Client: My minibinder covers a mostly helical surface of sconC, a subunit of the SCF E3 ubiquitin ligase complex from Trichinella.

The target is: MLHLLLAIYKLPKPKFLKNSTINFENIFTNVLSMSEEFELVSNDGVAFKADWLVVKQSNTLKTMLESFGIDKNSENLESIPLPKINSKVLGKILQYCNYHRNDPPYDETKPFLPDFFTNWDAEFFNVDTTFLILLAEAANYLDIKSLSDALSYILISIMKGRSRDFVLRALNAASNNIFKRQSEAMEQTLFF

The starting binder is: MREPPPKELEELVLLLAAITGDSDDDDPPTPEEKETILDLILALVNGEFDEEVLEAAEEFRRRQGRRNRRAFRRAVRLYRRLRR

Co-folded model of the target and the binder:
């Protein structure tokens, strides 16, 4: 199957091009049948493709898919709507999960340590405070613990020693951006 | 020298999510609750932890847990509808 071969080529490991044809074919078939792509749709209608290595970093998506008995043979993969996350935020989150796709499992039992930041992570988080707050809300909704812990550390560093009014203004700016993407509770949006 | 925050400070994202609750939540914070959440955020980022702050943070952690369970149930319904 073509999609099975493409799934293997998407793995970050070397191709499965070994001399043991019989064992290779069995392993090759099993790996292909367990690999699939998912379509995630933001609340403003933008579709994103992501594989299992990206999606499993979200405990919300992982639990949802495992609860419905994820079909590894995925002939009927449907779009997964994310009604609380706009495309700008979702795209950013998927960049994070894609970069970290080969990391060892995140140890949620230990406090976050800044020594785990790579140069890529530092550049990734080099965005304004309003956007960091939007990322934090989405990371909590999707339950991406490594991202949530990093955002907590960064936002504490930004907000420490700031006035109540500074923090409130940053939160209000983030809430206004969220209001632009809210659901068909538009009566509440229209009644500002 | 920056120290890593205590484990309780890792809850900042939960408090931020709580204060930005939207109209789709069954249990959005009231204006009074938003003021309390803001006070907790400020206490957390400034390292001011007394028993009152920790008890309030635990209550909003439980509230966020309820929100996450509702979001999961909503995602389950949407996924089931899409598989038709």
């Amino acid at each position: 199957m073509l999609h099975l071969l493409l799934a293997i080529y998407k793995l970050p490991k070397p191709k499965f091009l070994k001399n043991s044809t019989i064992n290779f074919e069995n392993i090759f078939t099993n790996v292909l049948s367990m690999s699939e792509e998912f379509e995630l749709v933001s609340n403003d209608g933008v579709a994103f493709k992501a594989d299992w290595l990206v999606v499993k970093q979200s405990n919300t998506l992982k639990t949802m898919l495992e609860s419905f008995g994820i079909d590894k043979n995925s002939e009927n993969l449907e779009s997964i709507p994310l009604p609380k996350i706009n495309s700008k935020v979702l795209g950013k989150i998927l960049q994070y999960c894609n970069y970290h796709r080969n990391d060892p499992p995140y140890d949620e039992t230990k406090p976050f340590l800044p020594d785990f930041f790579t140069n890529w992570d530092a550049e990734f988080f080099n965005v304004d405070t309003t956007f960091l707050i939007l990322l934090a809300e989405a990371a909590n909704y999707l339950d991406i613990k490594s991202l949530s812990d990093a955002l907590s550390y960064i936002l504490i560093s930004i907000m420490k020693g700031r006035s109540r009014d500074f923090v409130l203004r940053a939160l209000n700016a983030a809430s206004n951006n969220i209001f632009k993407r809210q659901s068909e509770a538009m009566e509440q949006t229209l009644f500002f | 020298m920056r120290e890593p925050p205590p484990k309780e400070l890792e809850e900042l994202v939960l408090l931020l999510a709580a204060i930005t609750g939207d109209s789709d939540d069954d249990d959005p914070p009231t204006p009074e609750e938003k003021e309390t959440i803001l006070d907790l955020i400020l206490a957390l980022v400034n390292g001011e932890f007394d028993e009152e702050v920790l008890e309030a943070a635990e209550e909003f952690r439980r509230r966020q847990g309820r929100r996450n369970r509702r979001a999961f149930r909503r995602a389950v319904r949407l996924y089931r509808r899409l598989r038709r």

How do they meet?

Consultant: The binder's first helix lies against target residues including N140, S152, I156 and L171. Its second covers the target's M159 to L168, and its third reaches the target's M64 and F68. These structures and all effects on binding are a model's presumably reasonable guesses, not measurements.

Client: Each swap I name is in the binder, judged against the incumbent, the best design so far. First-helix I19 rests on target L171. Classify I19->V as likely affinity-enhancing, affinity-reducing or neutral.

Consultant: Affinity-reducing, in the prediction. The variant has no reliable placement; perhaps valine is too short to reach its partner.

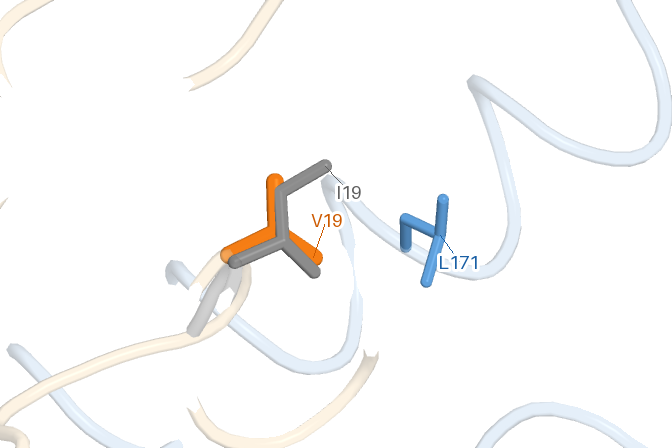
I19->V near target L171, with the old side chain gray, the new one orange and target residues blue. In every panel, a dashed line is a polar contact in that particular model; the discussion ignores those that don't recur across predictions.

Client: Loop residue P4 has no lasting contact, loop residue S23 grazes target Q182, and second-helix V45 sits against target I156, M159 and K160. Rate P4->L/S23->D/V45->N: helps, hurts or neutral?

Consultant: It is predicted to hurt badly, leaving the docking uncertain. Polar asparagine plausibly suits that greasy patch poorly, but no swap is isolated.

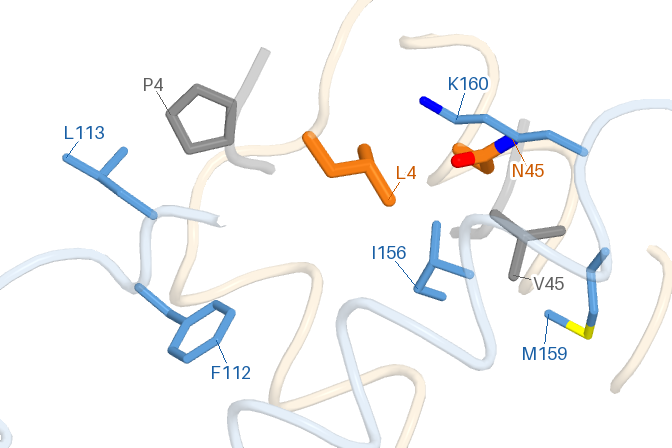
V45->N and P4->L with target F112, L113, I156, M159 and K160.

Client: Third-helix R74 has no regular target partner. True or false: R74->Y should bind less tightly than the incumbent.

Consultant: True, it is expected to bind less tightly. No clear pose emerges, and the contacts don't explain why.

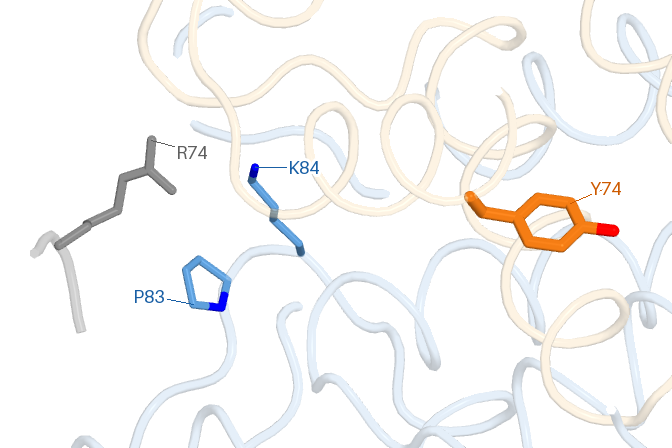
R74->Y overlaid on the incumbent's pose, near target P83 and K84.

Client: Loop residues P5 and D24 lack steady contacts, while first-helix L14 brushes target N140. Does P5->S/L14->A/D24->P make the binder stick better?

Consultant: No, modelled binding is worse and the placement doubtful. Moving prolines around might change the loops' shapes.

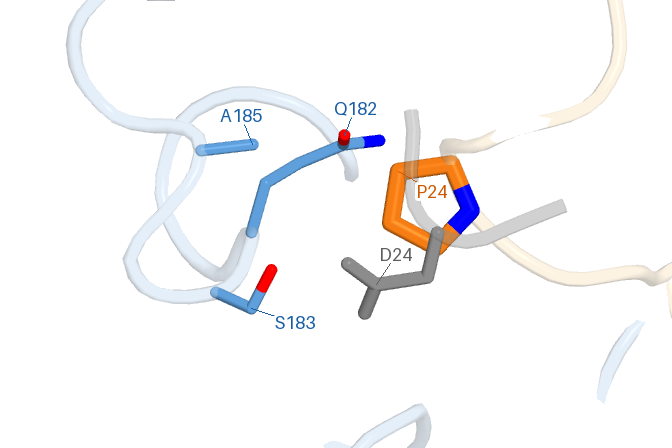
D24->P overlaid on the incumbent's pose, near target Q182, S183 and A185.

Client: Second-helix E35 forms a salt bridge with target R164. How would you classify E35->K?

Consultant: As strongly affinity-reducing, by prediction, with no dependable pose. Lysine presumably turns attraction to that arginine into repulsion.

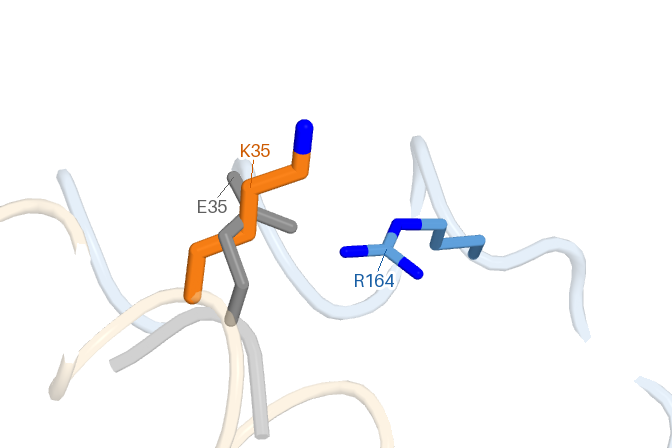
E35->K overlaid on the incumbent's pose, beside target R164.

Client: Loop residue E3 has no stable partner, first-helix L12 lies on target S152 and I156, and second-helix D39 pairs with target R164. Rate E3->D/L12->R/D39->S.

Consultant: It hurts computed binding greatly, and the complex is uncertain. Burying a charge at position 12 or losing the salt bridge could each be responsible.

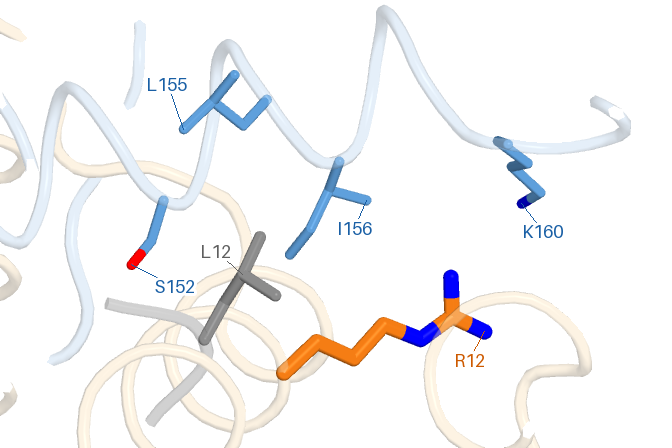
L12->R overlaid on the incumbent's pose, among target S152, L155, I156 and K160.

Client: Take loop residue D24 alone, with no steady contact. True or false: D24->P weakens binding.

Consultant: True, as modelled, and no convincing pose results. Proline may restrict the loop unfavorably, which could also account for the earlier variant containing it.

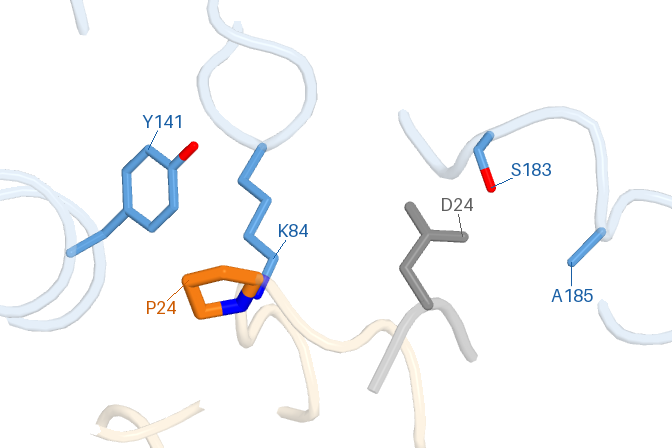
D24->P overlaid on the incumbent's pose, near target K84, Y141, S183 and A185.

Client: Second-helix I41 only skims target V167 and L171. Would I41->F make the binder stick better?

Consultant: No, predicted binding worsens, without a trustworthy placement. The ring may crowd the interface or the binder's own helices.

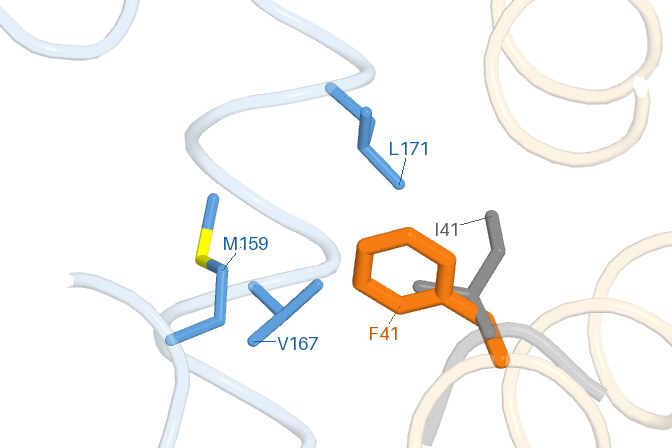
I41->F with target M159, V167 and L171.

Client: Back to L12, which lies on target S152 and I156. Classify L12->F.

Consultant: Affinity-enhancing in the model, so this becomes the incumbent. F12 keeps both partners and adds target L155 and M159, suggesting that the ring fills this hydrophobic patch better. Elsewhere, binder P4, L9 and L16 gain target Y153, D149 and I133 respectively, while binder V13 loses target S148 and binder A17 loses target N140.

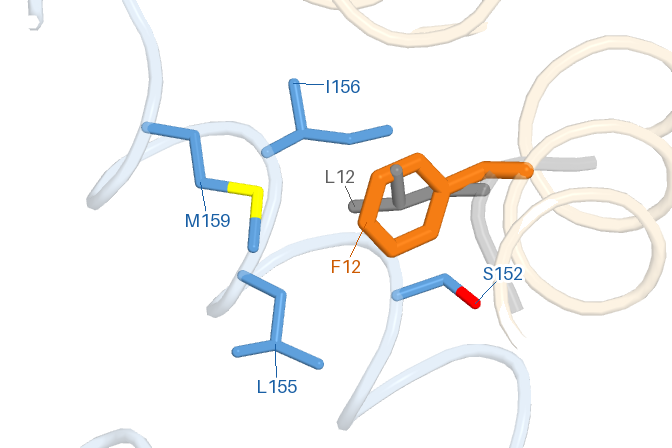
L12->F with target S152, L155, I156 and M159.

Client: Second-helix L38 presses on target R164, V167 and L168, and third-helix F72 on target M64. Rate L38->V/F72->A.

Consultant: It is predicted to hurt severely. V38 loses target V167, and A72 merely grazes target T60. Both smaller side chains probably bury less surface, though their shares are unknown.

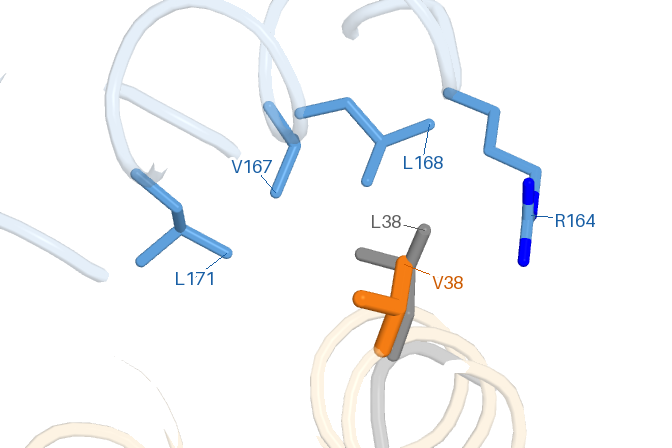
L38->V with target R164, V167, L168 and L171.

Client: First-helix L16 contacts target I133 and L171, D24 brushes target K84, and third-helix Y79 skims target E78 and S79. True or false: L16->P/D24->E/Y79->L binds less tightly.

Consultant: True, far less tightly by prediction, with no settled pose. I suspect the proline, which tends to break helices, but it isn't tested alone.

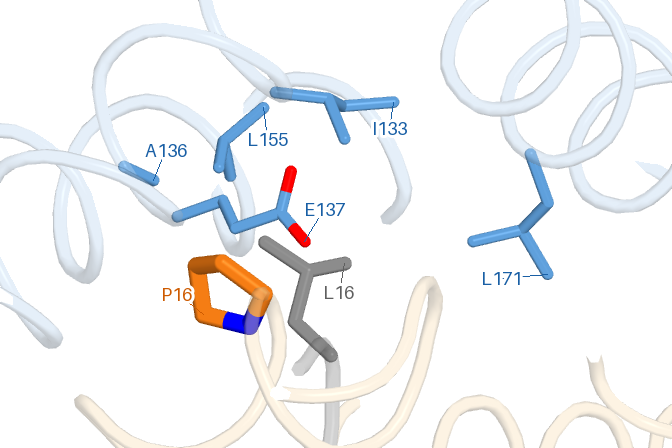
L16->P with target I133, A136, E137, L155 and L171.

Client: In the third helix, N68 grazes target N140, A75 has no lasting partner, and Y79 skims target E78 and S79. In your view, does N68->H/A75->V/Y79->P improve sticking?

Consultant: No, expected binding stays roughly where it is, and the incumbent stands. H68 meets target Y141 and V75 meets target P83, while P79 holds no steady contact. Gains and losses may cancel.

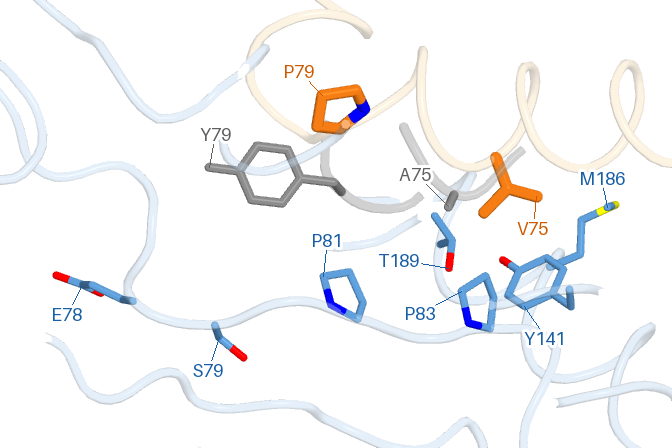
Y79->P and A75->V with target residues including E78, S79, P81, P83 and Y141.

Client: F12 nestles among target S152, L155, I156 and M159, L16 touches target I133 and L171, and D24 brushes target K84. Classify F12->I/L16->Y/D24->W.

Consultant: Sharply affinity-reducing, as computed, with the docking unresolved. Losing the ring at 12 or crowding position 16 could explain it, and the tryptophan may contribute.

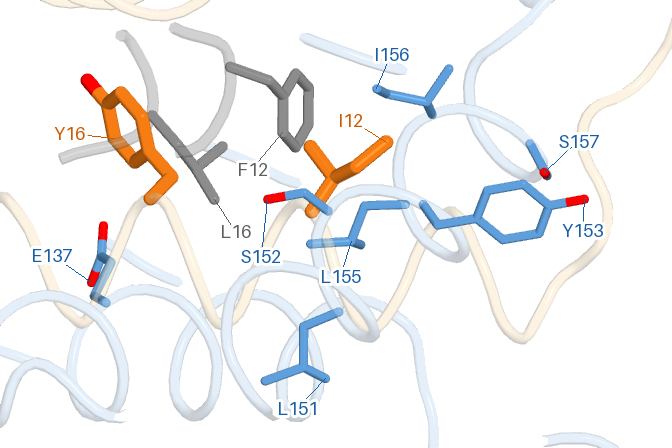
F12->I and L16->Y overlaid on the incumbent's pose, with target residues including E137, S152, L155 and I156.

Client: E3 now rests on target L113 and P114, second-helix N46 hydrogen-bonds to target G161's backbone, and third-helix V76 has no steady contact. Rate E3->I/N46->D/V76->L.

Consultant: It helps predicted binding, and all three swaps carry forward. I3 lies on target F112 and P114, D46 lightly touches target K160 and G161, and L76 still lacks a partner. Binder M1 gains target Y153, and V45 gains packing and a backbone hydrogen bond with target K160. Isoleucine plausibly suits the nonpolar target loop, but the credit can't be divided.

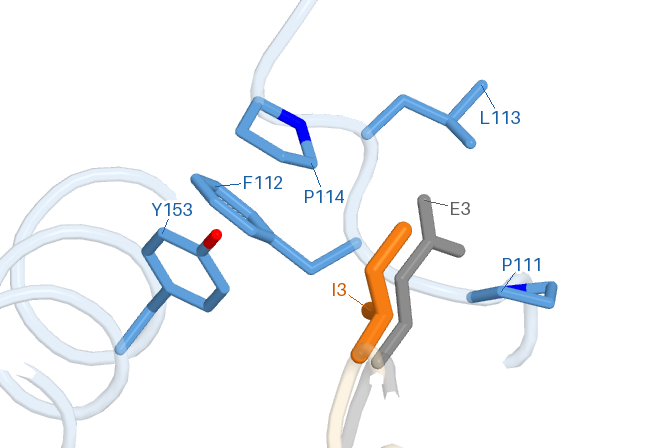
E3->I with target P111, F112, L113, P114 and Y153.

Client: L14 brushes target N140, and I19 rests on target L171. True or false: L14->S/I19->L binds less tightly.

Consultant: False; it is modelled to bind more tightly and becomes the incumbent. S14 still grazes target N140, while L19 moves onto target I178 and F179. Binder A17 gains target E137 and N140, and binder N68 hydrogen-bonds to that N140, though V13 loses it and binder L44 loses target I156. Leucine's shape, serine's smaller size or both may reseat the helix.

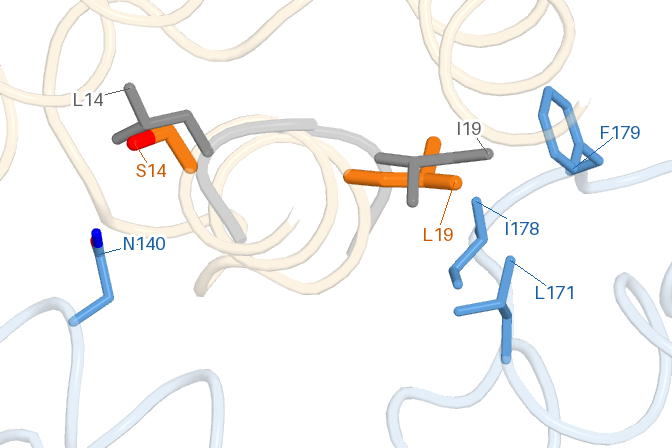
I19->L and L14->S with target N140, L171, I178 and F179.

Client: First-helix E11 has no consistent target contact. Does E11->L make the binder stick better?

Consultant: Yes, predicted binding improves, and the swap is kept. L11 has no steady partner either, so contacts don't explain the gain. It might stabilize the binder's helix.

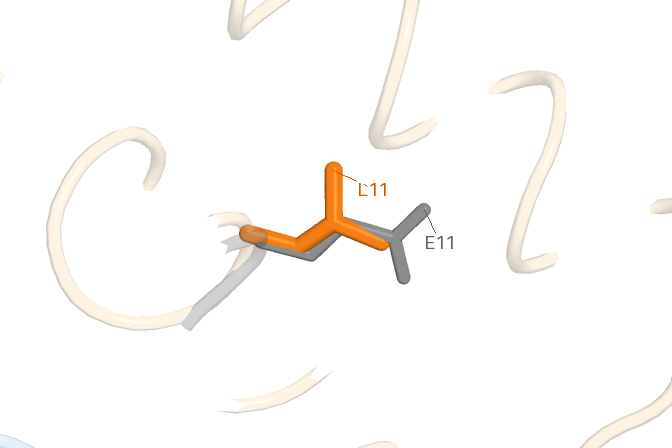
E11->L, with no target residue close enough to draw.

Client: Which design comes out best overall?

Consultant: The one carrying E3->I/E11->L/L12->F/L14->S/I19->L/N46->D/V76->L. It is predicted to bind far better than the start, with a confidently modelled interface.

Its sequence is: MRIPPPKELELFVSLLAALTGDSDDDDPPTPEEKETILDLILALVDGEFDEEVLEAAEEFRRRQGRRNRRAFRRALRLYRRLRR

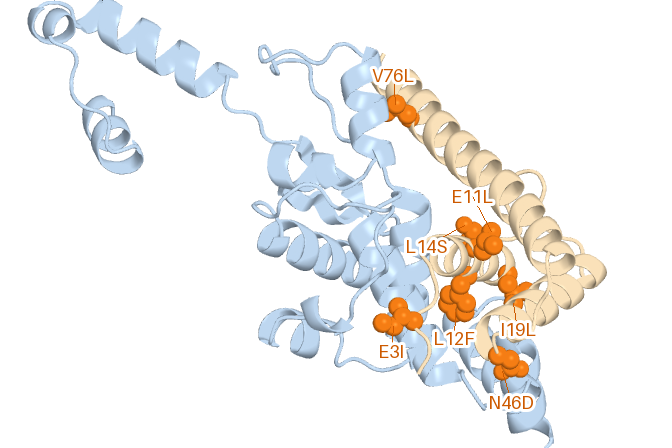
The whole final complex, target pale blue and binder pale orange, with side chains that differ from the start as orange spheres.

Client: So what does this target want from a binder?

Consultant: The predictions favor a hydrophobic center with polar edges. In the first helix, that means an aromatic F12 against target L155, I156 and M159, with aliphatic L9 on target F112 and Y153 and L16 on target I133 and L171. Small S14 and A17 sit by target N140, the serine hydrogen-bonding to it in the final model.

In the second helix, they favor acidic E35 and D39 facing target R164, alongside nonpolar L38, L42 and V45. In the third, F72 lies among target L61, M64, I80 and Y141. Of these preferences, only those at 12 and 35 rest on single swaps; the others come from combined swaps or modelled contacts.

The predictions argue against a positive charge at 35, valine at 19, phenylalanine at 41, tyrosine at 74 and proline at 24. Less directly, they discourage proline at 16, shrinking 38 and 72 together, and putting charged or polar side chains at 12 or 45.